# Editing a minibinder against a Streptomyces S1 motif protein

The target is an S1 motif domain-containing protein from Streptomyces.

Target sequence: MRDAWTALKQEFPFGSEVTGTVDRVAPFGIFISIDGGRPGSAFADVAGMHHGGTDGSLVMWPEVGDPVTGVVVDHTDGHEQLKLHLR

Starting binder: GRYKAMRNYAKNALKLPEEDQEMVVDSFYSNVIYDLGEELGVDLKSVSKEEFKKRVRNYLKRLDYGFSEKEKDIIAEDAWEKLLEYLKRQ

The two are predicted to dock like this:
């Protein structure tokens, strides 16, 4: 039962770059379906959307359907989910 | 439990149900550490606890989530503990 999650973690270790599509936008972050993974296999919270800027008052939010690229910053076994920081 | 300030923020400011609280908390600290290292240039392997916490507090001010000064101190302490975990996984 954990074989798919174990495989996902092995394919996308910490620091690896993944691409995917925004699946759902919520006030606290976005859910991402990564290429080669199941729907909702990744999540980026509000802190993971600060791309390139030092001005914390400007948060760039992608929209549902947008392609995104992110860096794996954590694996969370409880949600079987990659945690991403978007580029 | 640990990460209480961020969990309280998710619960009380964002009004999230418990499972969403945990998801936000789980990813938040990892993203803070990533930003400090990769975007803000902090040398995570050599930074002192005092300097790291100062940089976290400045980072939280720029995010402007409405954290009190006490909450920022707690979050900075929690982030330091997460950094130690982060460095171990190398």
């Amino acid at each position: 039962m954990r074989d798919a999650w174990t495989a996902l973690k092995q394919e996308f270790p910490f620091g690896s770059e993944v691409t995917g599509t925004v699946d759902r936008v919520a006030p606290f972050g976005i859910f991402i379906s990564i290429d080669g993974g199941r729907p909702g296999s990744a999540f980026a919270d509000v802190a993971g959307m600060h791309h390139g800027g030092t001005d914390g008052s400007l948060v760039m939010w992608p929209e549902v359907g947008d392609p995104v690229t992110g860096v794996v910053v954590d694996h969370t076994d409880g949600h079987e989910q990659l945690k991403l920081h978007l580029r | 439990g640990r990460y209480k300030a961020m969990r309280n923020y998710a619960k009380n400011a964002l009004k999230l149900p418990e499972e969403d609280q945990e998801m936000v908390v789980d990813s938040f600290y990892s993203n803070v550490i990533y930003d400090l290292g990769e975007e803000l240039g902090v040398d995570l392997k050599s930074v002192s606890k005092e300097e790291f916490k100062k940089r976290v507090r400045n980072y939280l001010k720029r995010l402007d989530y409405g954290f009190s000064e006490k909450e920022k101190d707690i979050i900075a302490e929690d982030a330091w503990e997460k950094l130690l975990e982060y460095l171990k996984r190398q």

Every structure and outcome here is a computed prediction, with no laboratory measurement behind it.

## 1. S27M

Binder S27 lies in helix 2. The starting design cannot be placed reliably on the target, so its contacts are unknown. In the S27M variant, the binder's predicted hold on the target is weaker. This variant has no reliable placement either, so contacts cannot explain the result. Serine stays.

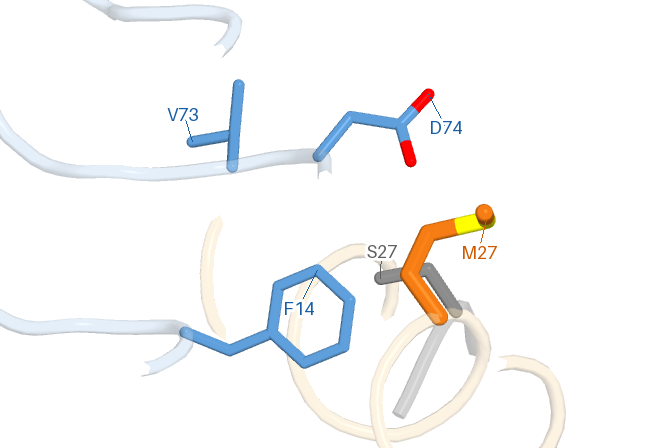
S27M near target F14, V73 and D74, with the old binder laid onto the new pose, the old side chain gray, the new one orange and target residues blue. Each close-up shows one of several predicted models, with close polar atoms joined by dashes; the discussion ignores those that don't recur across predictions.

## 2. Y34K, D35Y, L40W

These helix 2 edits, again at positions without known partners, add a positive charge, remove a negative one and enlarge a hydrophobic side chain. Applied to the starting design, they are predicted to disfavor binding. The pose remains uncertain, no single edit can be blamed, and all are dropped.

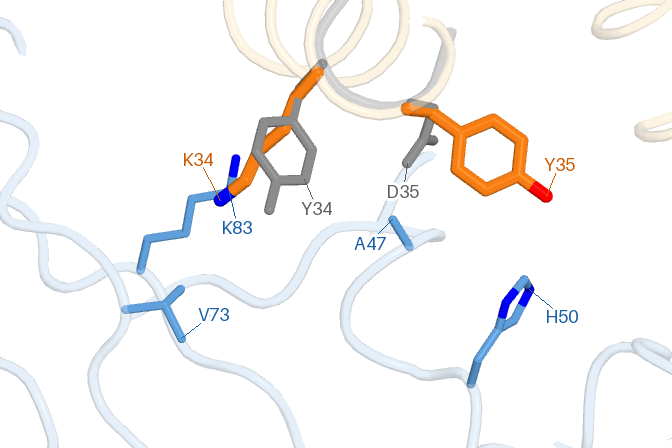
Y34K and D35Y near target A47, H50, V73 and K83, with the old binder laid onto the new pose.

## 3. E19L, S27A, Y65Q

Binder E19 and S27 sit in helix 2 and Y65 in a loop, with no contacts yet assigned. When you put E19L, S27A and Y65Q into the binder, predicted affinity falls. There is still no trustworthy interface to interpret, and the starting design stands.

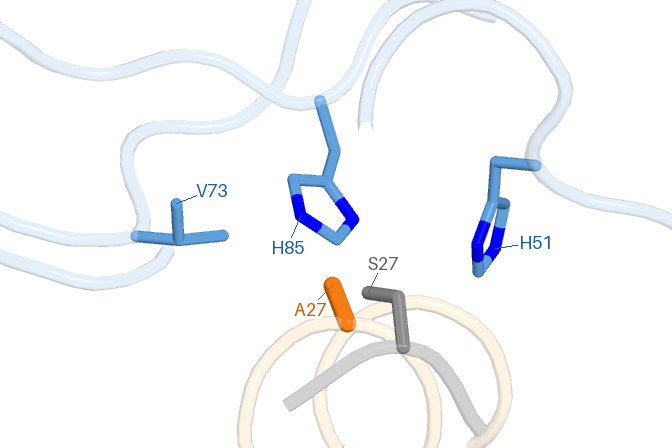
S27A near target H51, V73 and H85, with the old binder laid onto the new pose.

## 4. Y29F, S30A

Each edit removes a hydroxyl from a helix 2 residue whose contacts are unknown. Compared with the starting design, this variant is predicted to bind better, and it becomes the best design so far.

The binder now takes a defined position, with its A30 against target V73 and its F29 making no consistent contact. Alanine favors helices and plausibly suits a nonpolar valine better than serine does, although F29 could help through the binder's fold.

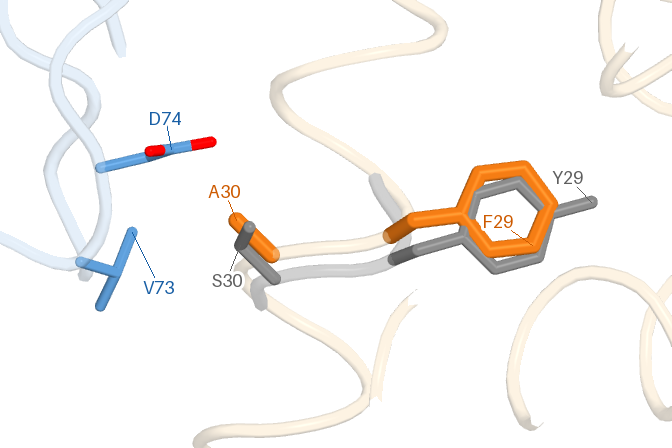
S30A and Y29F, with target V73 and D74.

## 5. S27G, D35L, Y65F

Binder S27 nestles among target F43, D45 and K83, hydrogen bonding to the side chain and backbone of D45. Binder D35 hydrogen bonds to target H85 and the G52 backbone, while binder Y65 touches target V46. Together, S27G, D35L and Y65F are expected to lower affinity sharply.

The defined pose disappears, and the edits are discarded. Neither glycine nor leucine can make side-chain hydrogen bonds, a likely cost, and glycine may also loosen the helix.

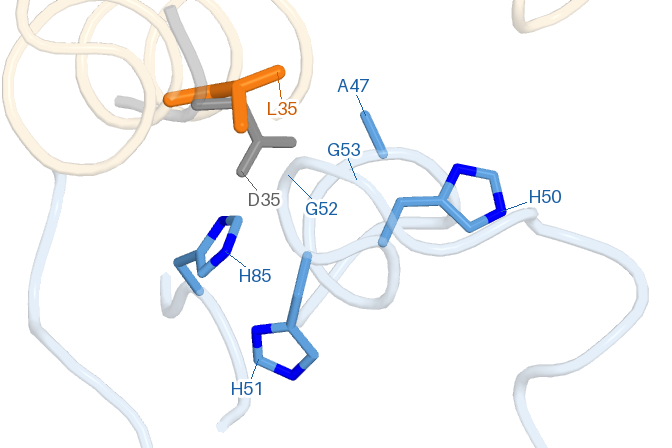
D35L, with target H50, H51, G52 and H85.

## 6. A30V, Y34F, D35S, L63K

Binder A30 meets target V73, and binder Y34 rests on target V71, V73 and H85. Binder D35 bonds to target G52 and H85, and the binder's loop residue L63 touches target H50. With all four edits, the modelled hold on the target is much weaker.

No dependable pose remains. Valine may crowd position 30 and serine may fall short of aspartate's partners, but the effects cannot be separated. None is kept.

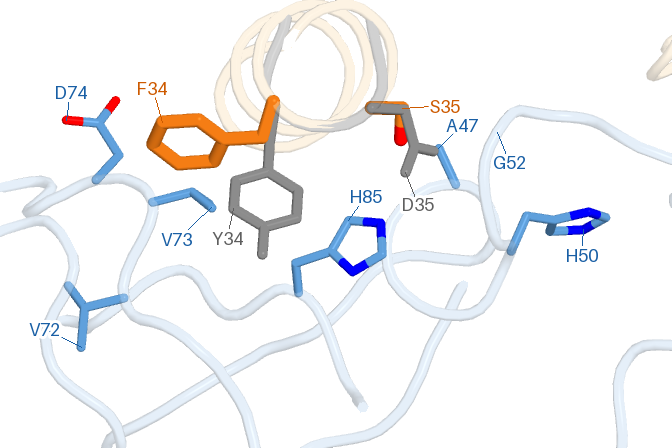
Y34F and D35S near target G52, V73 and H85, with the variant laid onto the earlier pose.

## 7. R62N

Binder R62, in helix 3, hydrogen bonds to the backbone of target G52. Applied to the best design so far, R62N is predicted to favor binding, and it is kept.

Binder N62 forms a backbone-to-backbone hydrogen bond with target G56. Elsewhere, binder E22 gains contact with target H79, while binder M23 leaves target F28. Since the new bond uses backbone atoms, the shorter side chain may simply let the binder settle against this glycine-rich stretch.

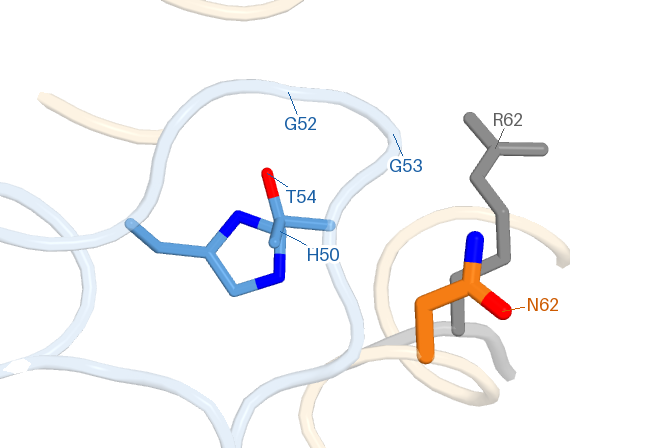
R62N, with target H50, G52, G53 and T54.

## 8. M23W, V24Y, R89Y

Binder M23 lies against target F31, F43, H79 and Q81, and binder V24 against target F28 and F43. In helix 4, binder R89 touches target F14 and forms a salt bridge with target D74. When you put large aromatics at all three positions, predicted affinity falls steeply.

The binder no longer docks convincingly. The rings may overfill the space beside the target's phenylalanines, and tyrosine cannot replace the salt bridge. The edits are dropped.

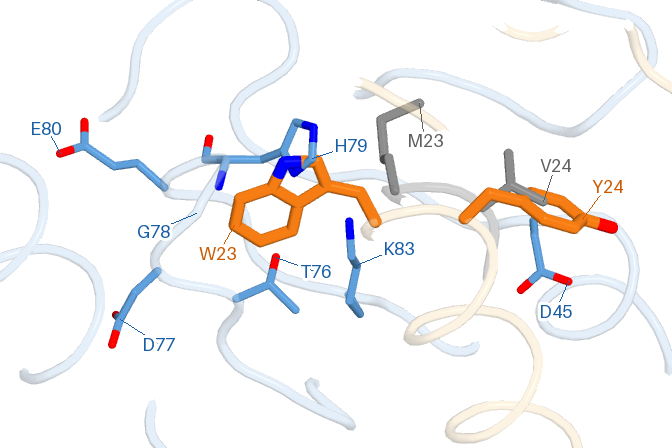
M23W and V24Y near target D45, T76, H79 and K83, with the variant laid onto the earlier pose.

## 9. N31H, D35P

In helix 2, binder N31 hydrogen bonds to target D45 and the L84 backbone and touches target A47, G48 and H85. Binder D35 bonds to that same histidine. Against the best design so far, N31H with D35P is predicted to be far worse.

The placement becomes uncertain. Proline probably distorts the helix, and histidine may not fit asparagine's bonding geometry. Neither is retained.

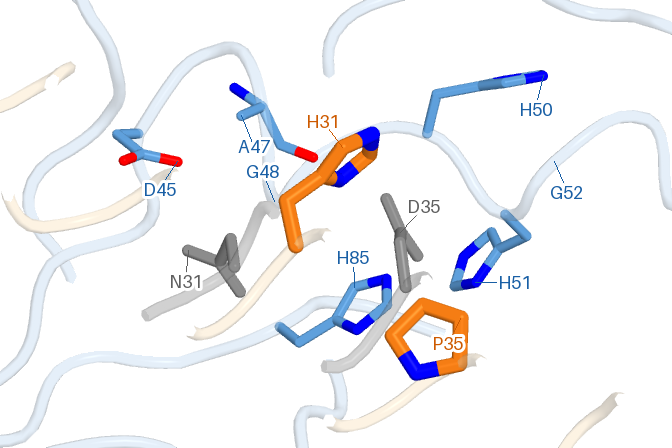
N31H and D35P, with target D45, A47, G48, G52 and H85.

## 10. E22D, D26L, D64P

In helix 2, binder E22 touches target H79 and binder D26 touches target T76. The binder's loop residue D64 has no regular partner. E22D, D26L and D64P are expected to raise affinity greatly, and all carry forward.

Binder D22 and L26 keep the same partners, while binder P64 reaches target V46 and binder D20 gains target F28. Binder E19 loses a backbone hydrogen bond to target H79. Replacing two carboxylates with nonpolar groups may make burial beside threonine and valine cheaper, and proline may stiffen the loop, though no edit is tested alone.

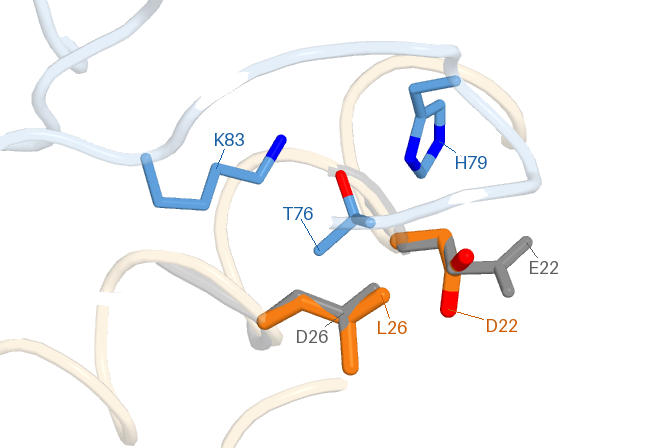
D26L and E22D, with target T76, H79 and K83.

## 11. L14M, M23I, I74L, Y86H

Binder M23 contacts target F31, F43, H79 and Q81. Binder L14 in helix 1, and I74 and Y86 in helix 4, lack lasting target contacts. In this variant, the predicted hold is stronger, and all four edits are kept.

Binder M14 now reaches target F28. Binder I23 retains target F31, F43 and H79 and adds a backbone hydrogen bond to target K83, although binder V24 loses target F43. A better fit around these aromatics is a plausible reason. Binder L74 and H86 remain unengaged but could contribute indirectly.

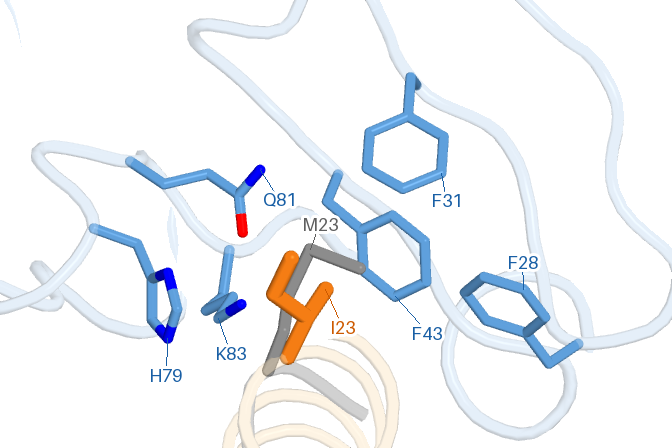
M23I, with target F28, F31, F43, H79, Q81 and K83.

## 12. A30M, L63T

Binder A30 sits against target V73 and D74, and binder L63 against target A47 and H50. Applied to the best design so far, A30M and L63T strongly disfavor predicted binding.

No clear pose survives, and both are rejected. Methionine may be too long for a snug alanine site, while threonine offers less nonpolar surface than leucine.

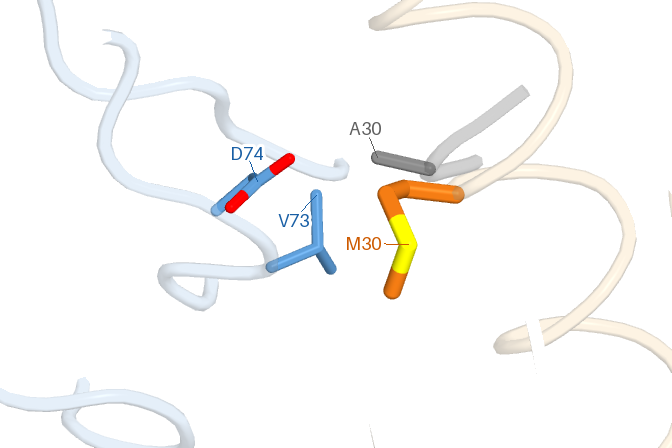
A30M, with target V73 and D74.

## 13. D20E, D35E

In helix 2, binder D20 touches target F28, and binder D35 hydrogen bonds to target H85. When you lengthen both to glutamate, predicted affinity holds about level.

Both contacts persist. Binder E20 adds a salt bridge with target R24, and binder E35 reaches target H50 and the G52 backbone. These extra contacts bring no clear gain, perhaps because longer side chains cost more to immobilize. The aspartates stay.

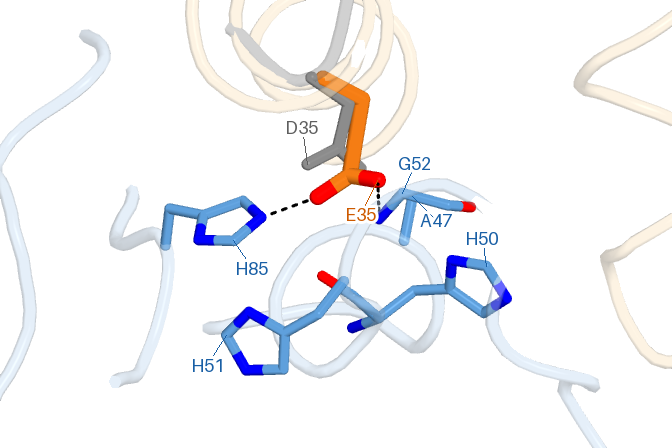
D35E, with target H50, H51, G52 and H85.

## 14. L16F, I23K, F28M, L63A

The binder's loop residue L16 touches target F28, while the binder's own F28 makes a backbone hydrogen bond to target D45. Binder I23 faces target F31, F43 and H79, and binder L63 meets target A47 and H50. Compared with the best design so far, this variant is predicted to bind far worse.

Its position is unresolved, and it is set aside. Burying charged lysine against phenylalanines is one likely penalty, though the other edits may share the blame.

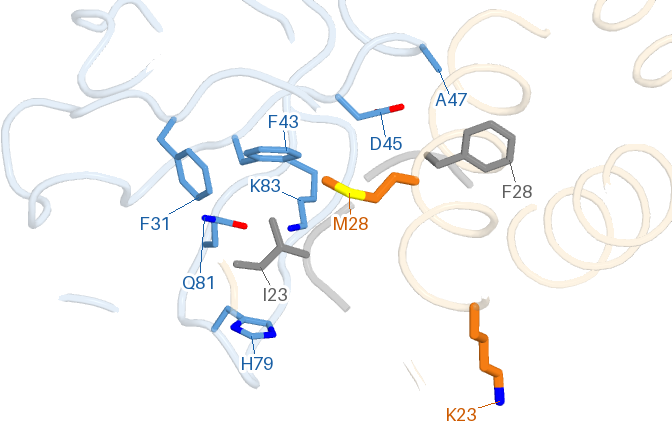
Binder I23K and F28M near target F31, F43, D45 and H79, with the variant laid onto the earlier pose.

## 15. E39Y, L63H

Binder E39, in helix 2, only grazes target H51, G52 and H85, while binder L63 leans on target A47 and H50. E39Y and L63H are expected to lower affinity substantially.

Binder Y39 contacts target H85, but binder H63 keeps only target H50. Farther away, binder S27 and F28 each lose a hydrogen bond to target D45, suggesting that the helix shifts unfavorably. Neither edit is kept.

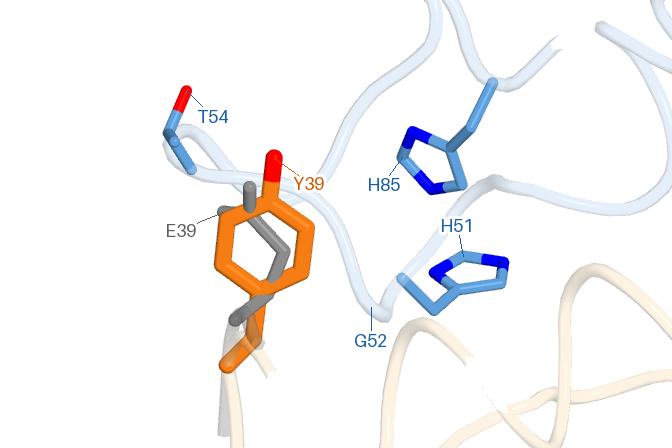
E39Y, with target H51, G52, T54 and H85.

## 16. L16V, N31D, L40F, K82R

Binder L16 touches target F28, binder N31 bonds to target D45 and L84, and binder L40 meets target G52. In helix 4, binder K82 pairs with target D74. In this variant, the computed hold is much weaker, so the edits are dropped.

Binder V16 and R82 preserve their contacts, but F40 disengages. Binder D31 trades both hydrogen bonds for one to the target G48 backbone and brings negative charge close to target D45. Repulsion probably contributes, although N31D is not tested alone.

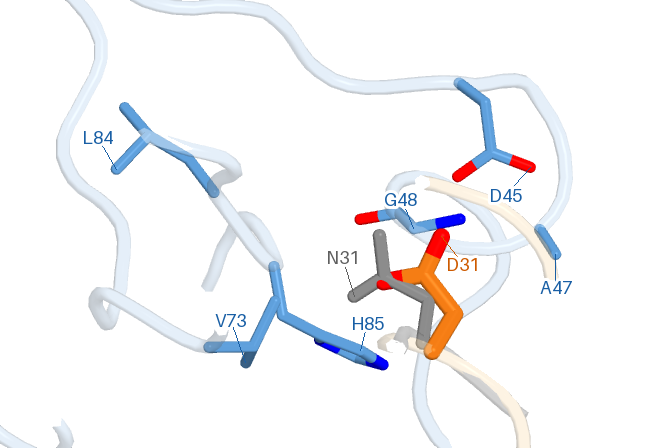
N31D, with target D45, A47, G48, L84 and H85.

## What this target wants from a binder

The best design overall is variant 11, which is predicted to bind far better than the start. It carries L14M, E22D, M23I, D26L, Y29F, S30A, R62N, D64P, I74L and Y86H.

Final binder: GRYKAMRNYAKNAMKLPEEDQDIVVLSFFANVIYDLGEELGVDLKSVSKEEFKKRVRNYLKNLPYGFSEKEKDLIAEDAWEKLLEHLKRQ

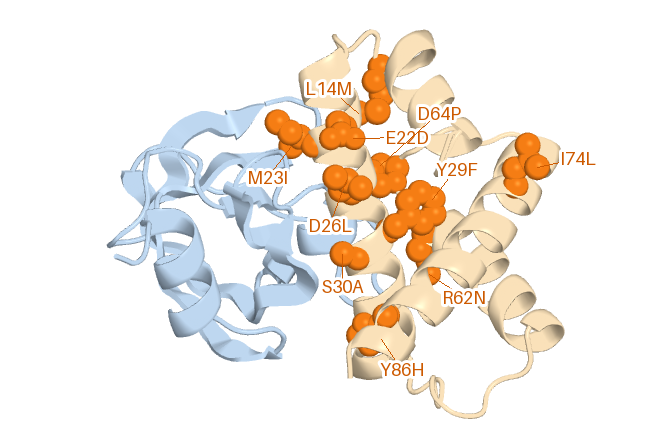
The final complex, with the target pale blue, the binder pale orange and side chains that differ from the start as orange spheres.

The predictions favor an interface built on binder helix 2, with a polar center. Neutral binder S27 and N31 hydrogen bond to target D45, and either aspartate or glutamate at binder position 35 engages target H85.

Around that center, they favor closely fitted hydrophobic side chains. Binder M14, L16 and V24 cover target F28, and binder I23 meets target F31 and F43. Binder L26 lies on target T76, while the binder's small A30 and aromatic Y34 share target V73. Binder N62, L63, P64 and Y65 form a second patch across target V46, A47, H50 and G56, and positively charged binder K82 and R89 pair with target D74.

The predictions discourage bulk at binder position 30, a large ring or charge at 23, an acid at 31, glycine or proline within helix 2, and replacement of S27 or L63. Most of these lessons come from combined edits, so they remain inferences about any single position.